# Varying an antibody Fv against a DUF4332 domain-containing protein

The target was a DUF4332 domain-containing protein from Actinomycetota.

Target sequence: MPSIEAIEDIGSRHQARLKAADLGSCQNLLTAGATRRGRRVISETVGVAESRVLEWVNKADLMRIRGVSTQYSALLEAVGVDSIRKLRRSRLAQLHQALLDANDSRRNPLVQRLPSHGQIKGWIGQAKRLPQLVK

Starting antibody Fv, with each chain numbered sequentially (H: marks heavy, L: light, and target residues have no prefix): VH: EVQLVESGGGLVQPGGSLKLSCAASGFIFSNYFMNWVRQAPGKGLEWVARIDNPVNGSDTYYADSVKDRFTISRDDSKNTAYLQMNNLKTEDTAVYYCARTEPRRFSGFDYWGQGTLVTVSS VL: QTVVTQEPSLTVSPGGTVTLTCGSSTGAISSDETANWVQQKPGQAPRGLIGSDDERLSGTPARFSGSLLGGKAALTLSGVQPEDEAEYYCLLLSEYYAVFGGGTKLTVL

The two are predicted to dock like this:
Amino acid sequence: MPSIEAIEDIGSRHQARLKAADLGSCQNLLTAGATRRGRRVISETVGVAESRVLEWVNKADLMRIRGVSTQYSALLEAVGVDSIRKLRRSRLAQLHQALLDANDSRRNPLVQRLPSHGQIKGWIGQAKRLPQLVK
Amino acid sequence: EVQLVESGGGLVQPGGSLKLSCAASGFIFSNYFMNWVRQAPGKGLEWVARIDNPVNGSDTYYADSVKDRFTISRDDSKNTAYLQMNNLKTEDTAVYYCARTEPRRFSGFDYWGQGTLVTVSS
Amino acid sequence: QTVVTQEPSLTVSPGGTVTLTCGSSTGAISSDETANWVQQKPGQAPRGLIGSDDERLSGTPARFSGSLLGGKAALTLSGVQPEDEAEYYCLLLSEYYAVFGGGTKLTVL
Repeated sequence: MPSIEAIEDIGSRHQARLKAADLGSCQNLLTAGATRRGRRVISETVGVAESRVLEWVNKADLMRIRGVSTQYSALLEAVGVDSIRKLRRSRLAQLHQALLDANDSRRNPLVQRLPSHGQIKGWIGQAKRLPQLVK
Repeated sequence: EVQLVESGGGLVQPGGSLKLSCAASGFIFSNYFMNWVRQAPGKGLEWVARIDNPVNGSDTYYADSVKDRFTISRDDSKNTAYLQMNNLKTEDTAVYYCARTEPRRFSGFDYWGQGTLVTVSS
Repeated sequence: QTVVTQEPSLTVSPGGTVTLTCGSSTGAISSDETANWVQQKPGQAPRGLIGSDDERLSGTPARFSGSLLGGKAALTLSGVQPEDEAEYYCLLLSEYYAVFGGGTKLTVL
């Protein structure tokens, strides 16, 4: 799994604090933030709201899926599919249309190239096979 | 321009029913969560119900005070959310607002309608 | 049942700074909740000000800022204007429910 620098939402000050706490990888952030208690500890260490920590952890969780980049995870979040749990229950045609509409409705599109039906089908399939980590 | 317009309010007797509508325009309705919020005369705001966007299964959530009496729904082909209110009580008297939420986790209610008055009185 | 507590009223001079607070009856605001702020002027529909704890919603002036302090939510107005006289509601959102506070009436004198 990549560095937390792949999570665009994390500002440079927060990245430095996370790295100082040995949370500089998405895997370490996900492992430490999988539980409410863990997220509270991260929140106190970094100085951000626990809800913000959960957003970061959910993005790291989504990025366990091969082919889900920072930009594609942001697009998924824009339609409310912000966790593996939600992605695994998504219907392919409905999700594809929602992602198209969300990207096209923006003044500045979140992605340059929309994901194909095949890519999204692959994401849903992976989400169904991955263990549920975030509680 | 984002607009939300509520309708269907009026006078009804206790035990009666009403169905409110929230007509949306100026945005892609099917991408958003929709909420009903009410305000009794001279009182504060009370959240009533939410319906998620279709990609999240159009799941519904209710305040305890209205659970089993009210039903929130949506028709995305008509860009409209609804609130079916059954077994109305005098304490349900309020201005009913609809409000939208971006589907990002825990976003606020960014746009509101102007409200429709429901009066439950003998 | 969660109860959200706000100051009933506050007064501030034009140009001054004021902080409104929002507490939950269940203790510190959890990772599953966000604090949100709604403004309502007399005779008008509410408008959203702050979402997701600290994000200004569309049209919210920069003088409004949201934060979490010691497990409570706070709305800080810096450089208060006369048109900021309104009622301010805290809203706690979770995946399964939403709860409004009783509102704070802000008077600008």

All structures and binding outcomes here were predicted by computation, and none came from an experiment.

## 1. H:N56D/L:S31T

Carrying H:N56D/L:S31T, the binder was predicted to be severely impaired relative to the parent sequence, here the starting design. H:N56 had hydrogen-bonded to the V79 backbone and, through its own backbone, to R89, while L:S31 had hydrogen-bonded to R39 and E50. The variant had no reliable pose, so neither mutation could be singled out, and both were dropped.

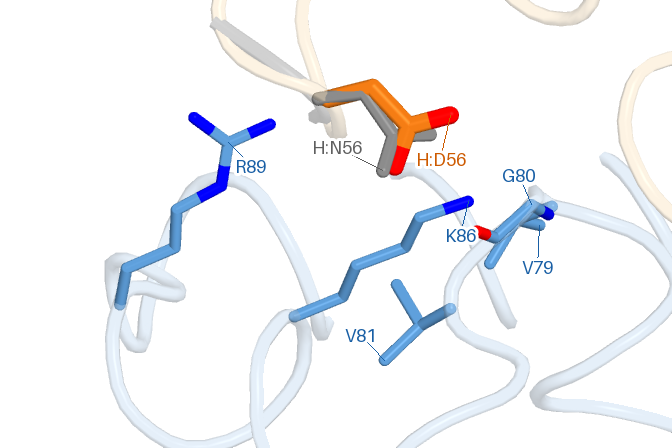
H:N56D overlaid on the parent pose near V79 and R89, with the old side chain gray, the new one orange and target residues blue. These views use one predicted model apiece and draw its polar contacts as dashes; only those that persist from model to model count as bonds in the text.

## 2. H:P103L/L:S52D

With H:P103L/L:S52D, the binder was expected to attach far less firmly. H:P103, in CDR-H3, had rested against V79 and G80, whereas L:S52 had made no consistent contact. Losing the rigid proline may have loosened the loop, but there was no dependable model of the complex to confirm this. The parent sequence stayed.

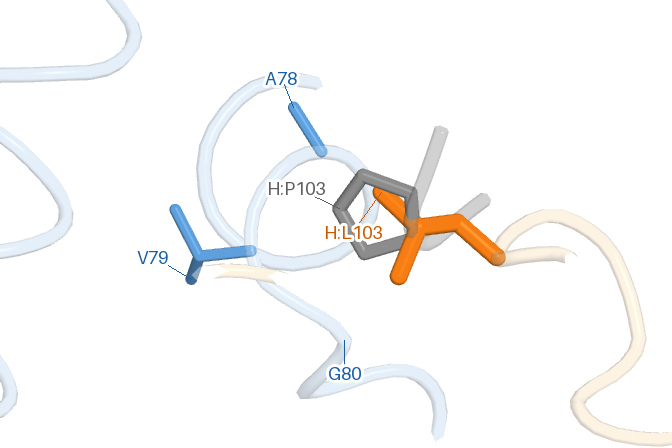
H:P103L beside target residues A78, V79 and G80.

## 3. H:R105M/L:S30A

One would have expected the H:R105M/L:S30A variant to bind much more weakly than the parent sequence, and it was set aside. H:R105 had lain against L54 and formed a salt bridge with D82, while L:S30 had only grazed R36 and E50. Methionine cannot form that bridge, a plausible cause, although the variant's placement was uncertain.

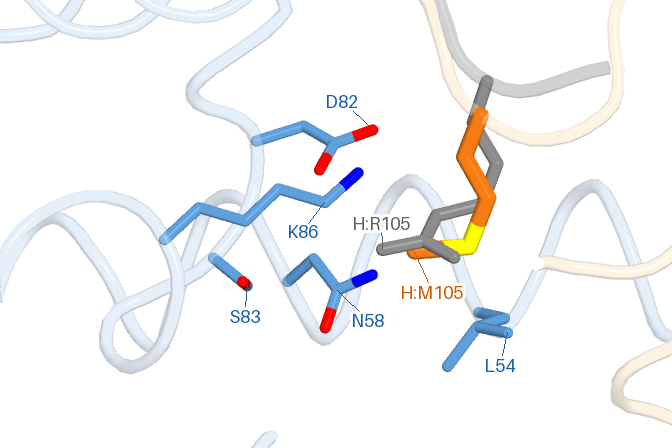
H:R105M with target residues L54, D82 and K86.

## 4. H:P103A/L:S31D

In the H:P103A/L:S31D variant, predicted binding was far weaker than in the parent sequence. The mutations replaced both the proline against V79 and G80 and the CDR-L1 serine bonded to R39 and E50. No trustworthy pose emerged, and either change could have been responsible. Neither was kept.

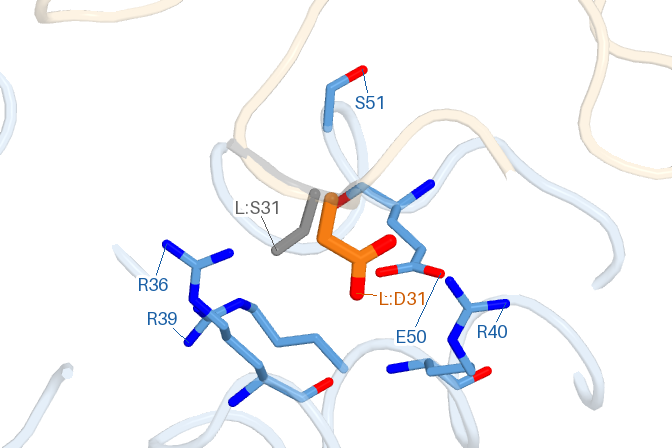
L:S31D superimposed on the parent pose, near R36, R39 and E50.

## 5. H:N31D/L:A28K

H:N31D/L:A28K left the binder greatly impaired in computed binding and was discarded. H:N31 had brushed A98, D101 and A102 on a target helix, and L:A28 had just reached R40. Each mutation could have brought like charges together, aspartate by D101 and lysine by R40, though without a settled pose that remained an inference.

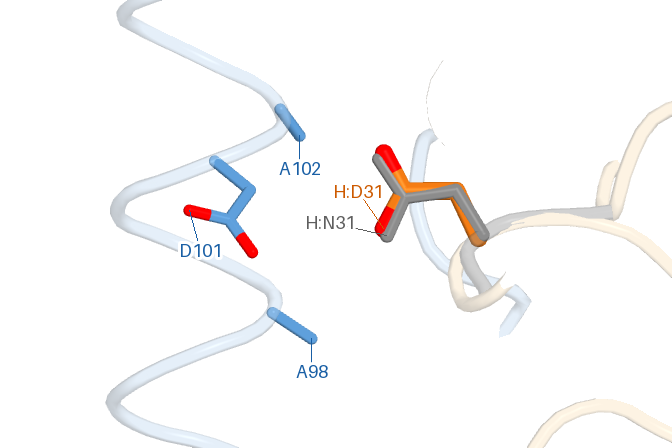
H:N31D facing target residues A98, D101 and A102.

## 6. L:S31D

Carrying L:S31D alone, the binder was predicted to hold the target far less firmly, so the parent sequence stood. The complex could not be modelled with confidence. Serine's small, neutral hydroxyl had sat between R39 and E50, where a carboxylate was probably repelled by the glutamate. This mutation was enough to produce a loss like that of variant 4.

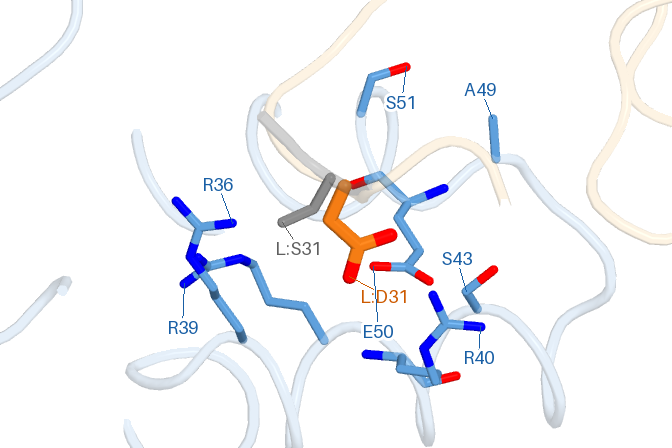
L:S31D placed on the parent pose among R39, E50 and S51.

## 7. L:A28E/L:S31M

The L:A28E/L:S31M variant was expected to bind much more weakly than the parent sequence and went no further. Glutamate might have suited nearby R40, but methionine lacked the hydroxyl that L:S31 had offered R39, and it needed more room. With no credible pose, the serine's loss was the likelier explanation but not a proven one.

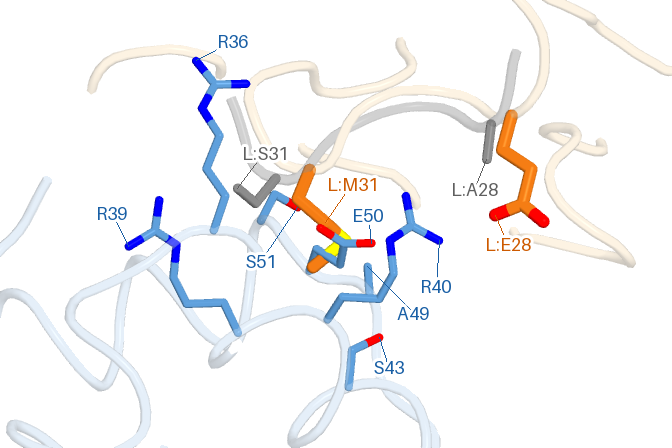
L:S31M and L:A28E overlaid on the parent pose near R39, R40 and E50.

## 8. H:R105T/L:D32E

In the H:R105T/L:D32E variant, the modelled association was far weaker than in the parent sequence, which was retained. Both original residues had formed salt bridges, H:R105 with D82 and L:D32 with R36. Threonine removed a charge, and the longer glutamate may have misplaced another, but the binding geometry was too uncertain to tell.

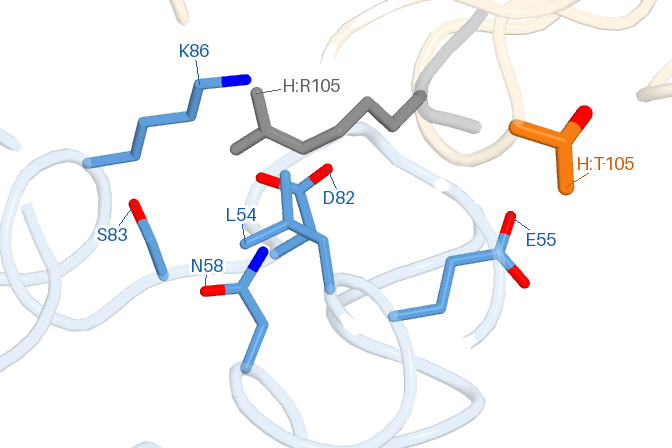
H:R105T set onto the parent pose beside L54, D82 and K86.

## 9. H:N31L/L:S31D

Carrying H:N31L/L:S31D, the binder was impaired in predicted binding and was not kept. The pose shifted: H:L31 lay against V79, A98 and A102, and L:D31 met R36 in place of the serine's partners R39 and E50. Backbone hydrogen bonds formed to R36 and D82, but the links from L:D32 to R36, L:D53 to S51 and L:D54 to R52 broke. The setback was smaller than with L:S31D alone, suggesting partial compensation by the leucine.

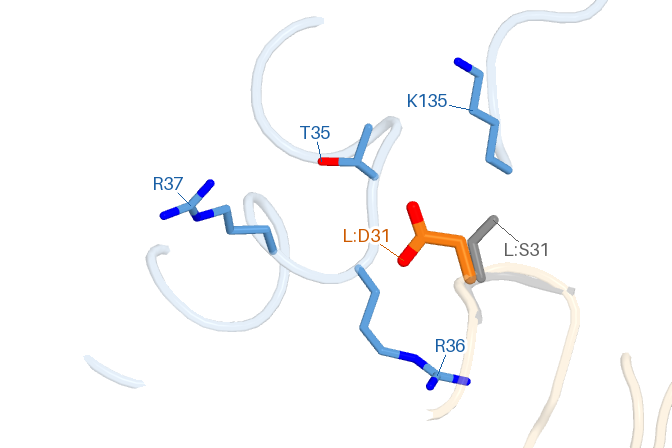
L:S31D near T35, R36 and R37, with the old binder laid onto the new pose.

## 10. H:N31L

With H:N31L alone, the binder was predicted to attach far more firmly, and it became the parent sequence. Where asparagine had only skimmed A98, D101 and A102, the CDR-H1 leucine nestled against them. Alanines leave a low, nonpolar patch on a helix, which a branched hydrocarbon probably covered better than an amide or the aspartate of variant 5. Elsewhere, H:R104 gained a salt bridge with E55.

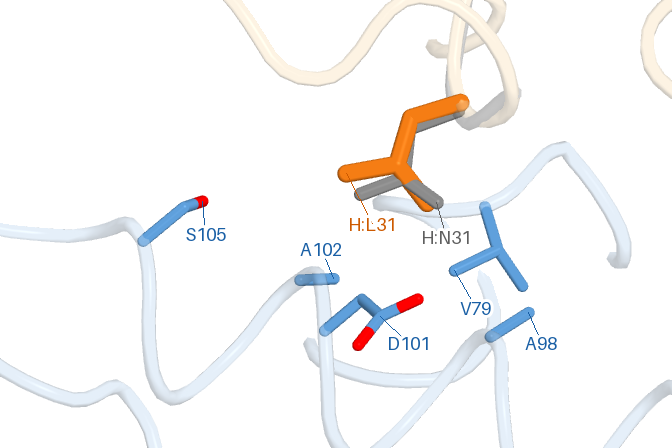
H:N31L alongside target residues V79, A98, D101 and A102.

## 11. H:T101K/L:T34I

One would have expected the H:T101K/L:T34I variant to bind more tightly than its parent sequence, and both mutations were carried forward. Their own contacts did not explain the gain: H:101 had no stable target partner before or after, and L:34 still only grazed S51. However, H:F106 settled against S51 and E55, while H:R104 lost its bridge to E55 and L:S31 its packing against R39. The pair may have acted indirectly by adjusting CDR-H3.

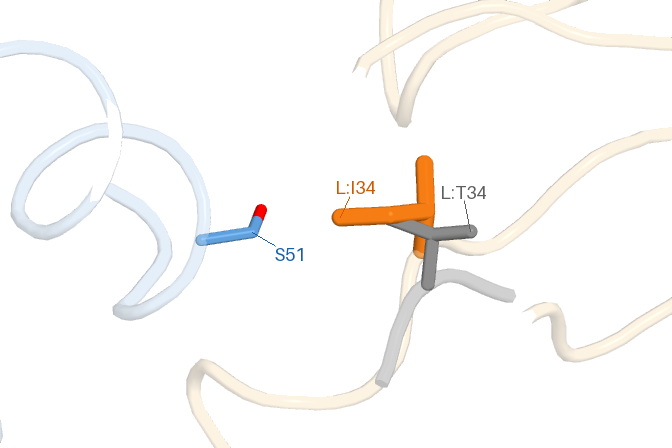
L:T34I next to target residue S51.

## 12. L:S30G

In the L:S30G variant, computed binding was about as strong as in the parent sequence, which stayed in place. Serine had made glancing contact with R36 and E50, and glycine did likewise while also brushing R40. Unlike its neighbour L:S31, this serine apparently contributed little through its side chain.

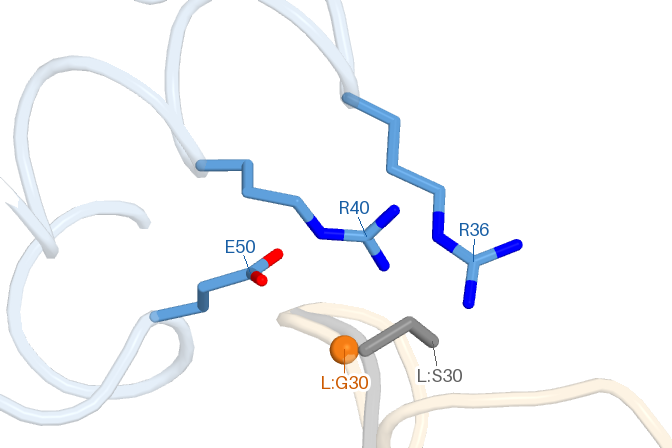
L:S30G with target residues R36, R40 and E50.

## 13. H:I28T/H:N56L

Carrying H:I28T/H:N56L, the binder was essentially unchanged in predicted binding, and neither mutation was adopted. H:T28 leaned on D101 as isoleucine had. H:L56 gave up the hydrogen bond to the V79 backbone but stayed against G80 and reached K86. The added packing may have offset the lost bond, or that bond may have mattered little.

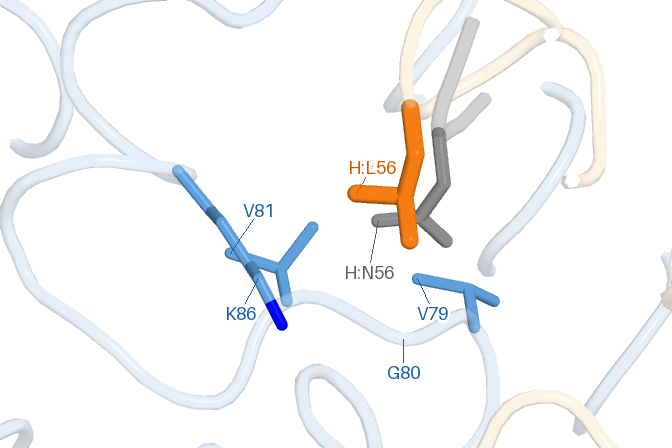
H:N56L beside target residues V79, G80 and K86.

## 14. H:D52N/L:I34S

With H:D52N/L:I34S, the binder was expected to grip the target more firmly, and it took over as the parent sequence. Neither residue at H:52 made lasting target contact, and L:34 remained at the fringe of S51. Elsewhere, salt bridges formed from H:R104 to E55 and from H:R105 to D82, although H:R104 also approached the like-charged R52. L:E95 lost its bridge to R85, and L:S31 its contact with L54. Better placement of the CDR-H3 arginines may have explained the gain, but neither mutation could be credited alone.

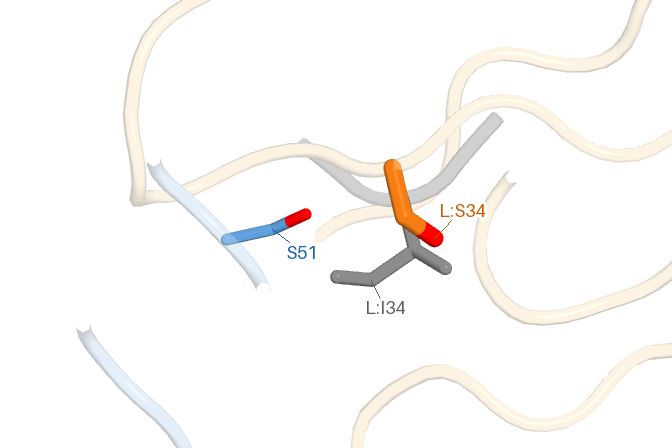
L:I34S next to target residue S51.

## 15. L:S31D

One would have expected L:S31D, on this parent sequence, to bind far more weakly, and it was rejected. Aspartate still touched E50, now as a like charge, and the serine's hydrogen bonds to R39 and E50 were gone. H:N56 also slipped off G80, and H:F106 off L54. This structure supported the repulsion inferred for variant 6.

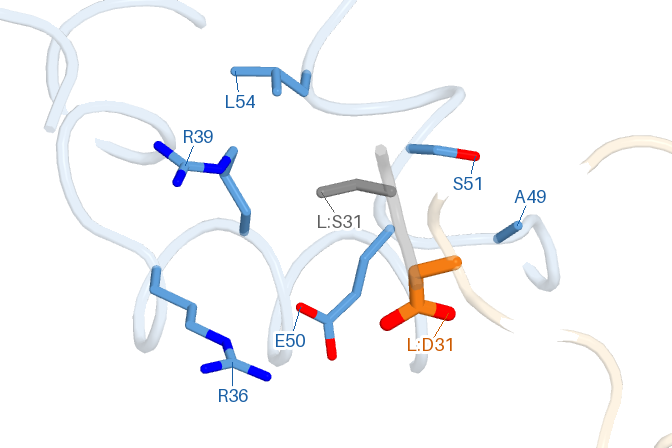
L:S31D among target residues R39, E50 and L54.

## 16. H:I28H/H:R105A

In the H:I28H/H:R105A variant, the predicted hold on the target was weaker than in the parent sequence, which was kept. Histidine preserved the contact with D101, but alanine scarcely reached D82 and K86. Losing the D82 salt bridge probably outweighed both relief from the like charge of K86 and a restored bridge between L:E95 and R85, although H:R105A was not tested alone.

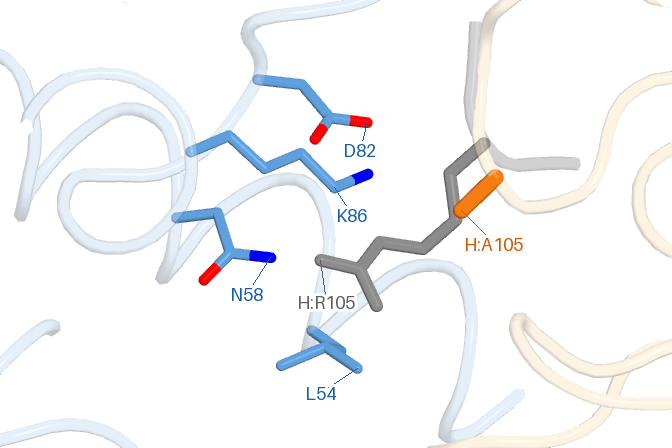
H:R105A with target residues L54, D82 and K86.

## 17. H:G57F/H:P103A

Carrying H:G57F/H:P103A, the binder was about level with the parent sequence in modelled binding and did not replace it. Phenylalanine lay against R89, which glycine had hardly reached, and alanine kept proline's contact with V79. Meanwhile, H:V55 lost its packing against V79, and H:N56 against G80. These changes may have cancelled out, and proline appeared dispensable in this setting.

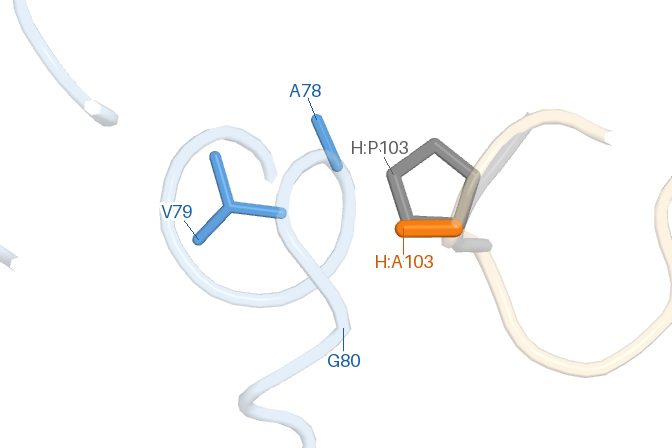
H:P103A beside target residues A78, V79 and G80.

## What this target wants from a binder

Variant 14 ranked best overall, with predicted binding far better than the starting design's. It differed from the start by H:N31L/H:D52N/H:T101K/L:T34S.

Final sequence: VH: EVQLVESGGGLVQPGGSLKLSCAASGFIFSLYFMNWVRQAPGKGLEWVARINNPVNGSDTYYADSVKDRFTISRDDSKNTAYLQMNNLKTEDTAVYYCARKEPRRFSGFDYWGQGTLVTVSS VL: QTVVTQEPSLTVSPGGTVTLTCGSSTGAISSDESANWVQQKPGQAPRGLIGSDDERLSGTPARFSGSLLGGKAALTLSGVQPEDEAEYYCLLLSEYYAVFGGGTKLTVL

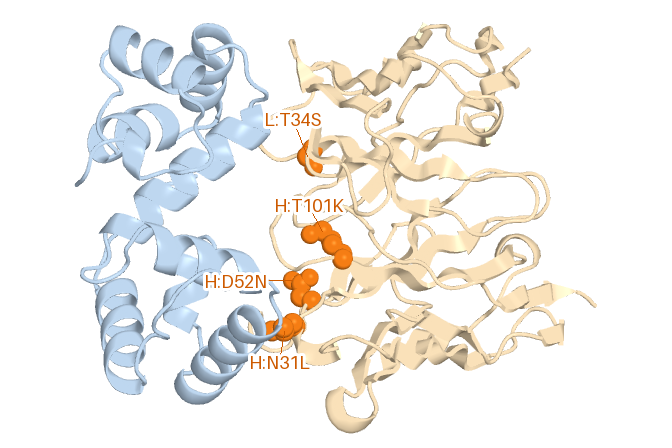
The whole final complex, with the target pale blue, the binder pale orange and side chains that differ from the start as orange spheres.

The predictions favored nonpolar side chains over the target's V79, L95, A98 and A102. Leucine at H:31 gave the clearest isolated gain, with H:V55 covering the adjoining surface and H:N53 hydrogen-bonding to the V79 backbone. Between R39 and E50, they favored a small, neutral serine at L:31.

Around these sites, the best model paired opposite charges: H:R104 with E55, H:R105 with D82, H:D59 with R89, L:D32 with R36, L:E95 with K86, and L:D54 and L:E55 with R52. H:F106 added aromatic packing against S51, L54 and E55. Most of these residues were never varied, so their importance rested on the structure alone. Paired changes at H:52, H:101 and L:34 helped with almost no direct contact, while H:28, H:56, H:57, H:103 and L:30 each tolerated a substitution in later variants.

The predictions argued most firmly against aspartate at L:31, beside E50. On the less certain evidence of paired mutations, they also disfavored threonine or methionine there, removing the arginine at H:105, and placing like charges beside D101 or R40.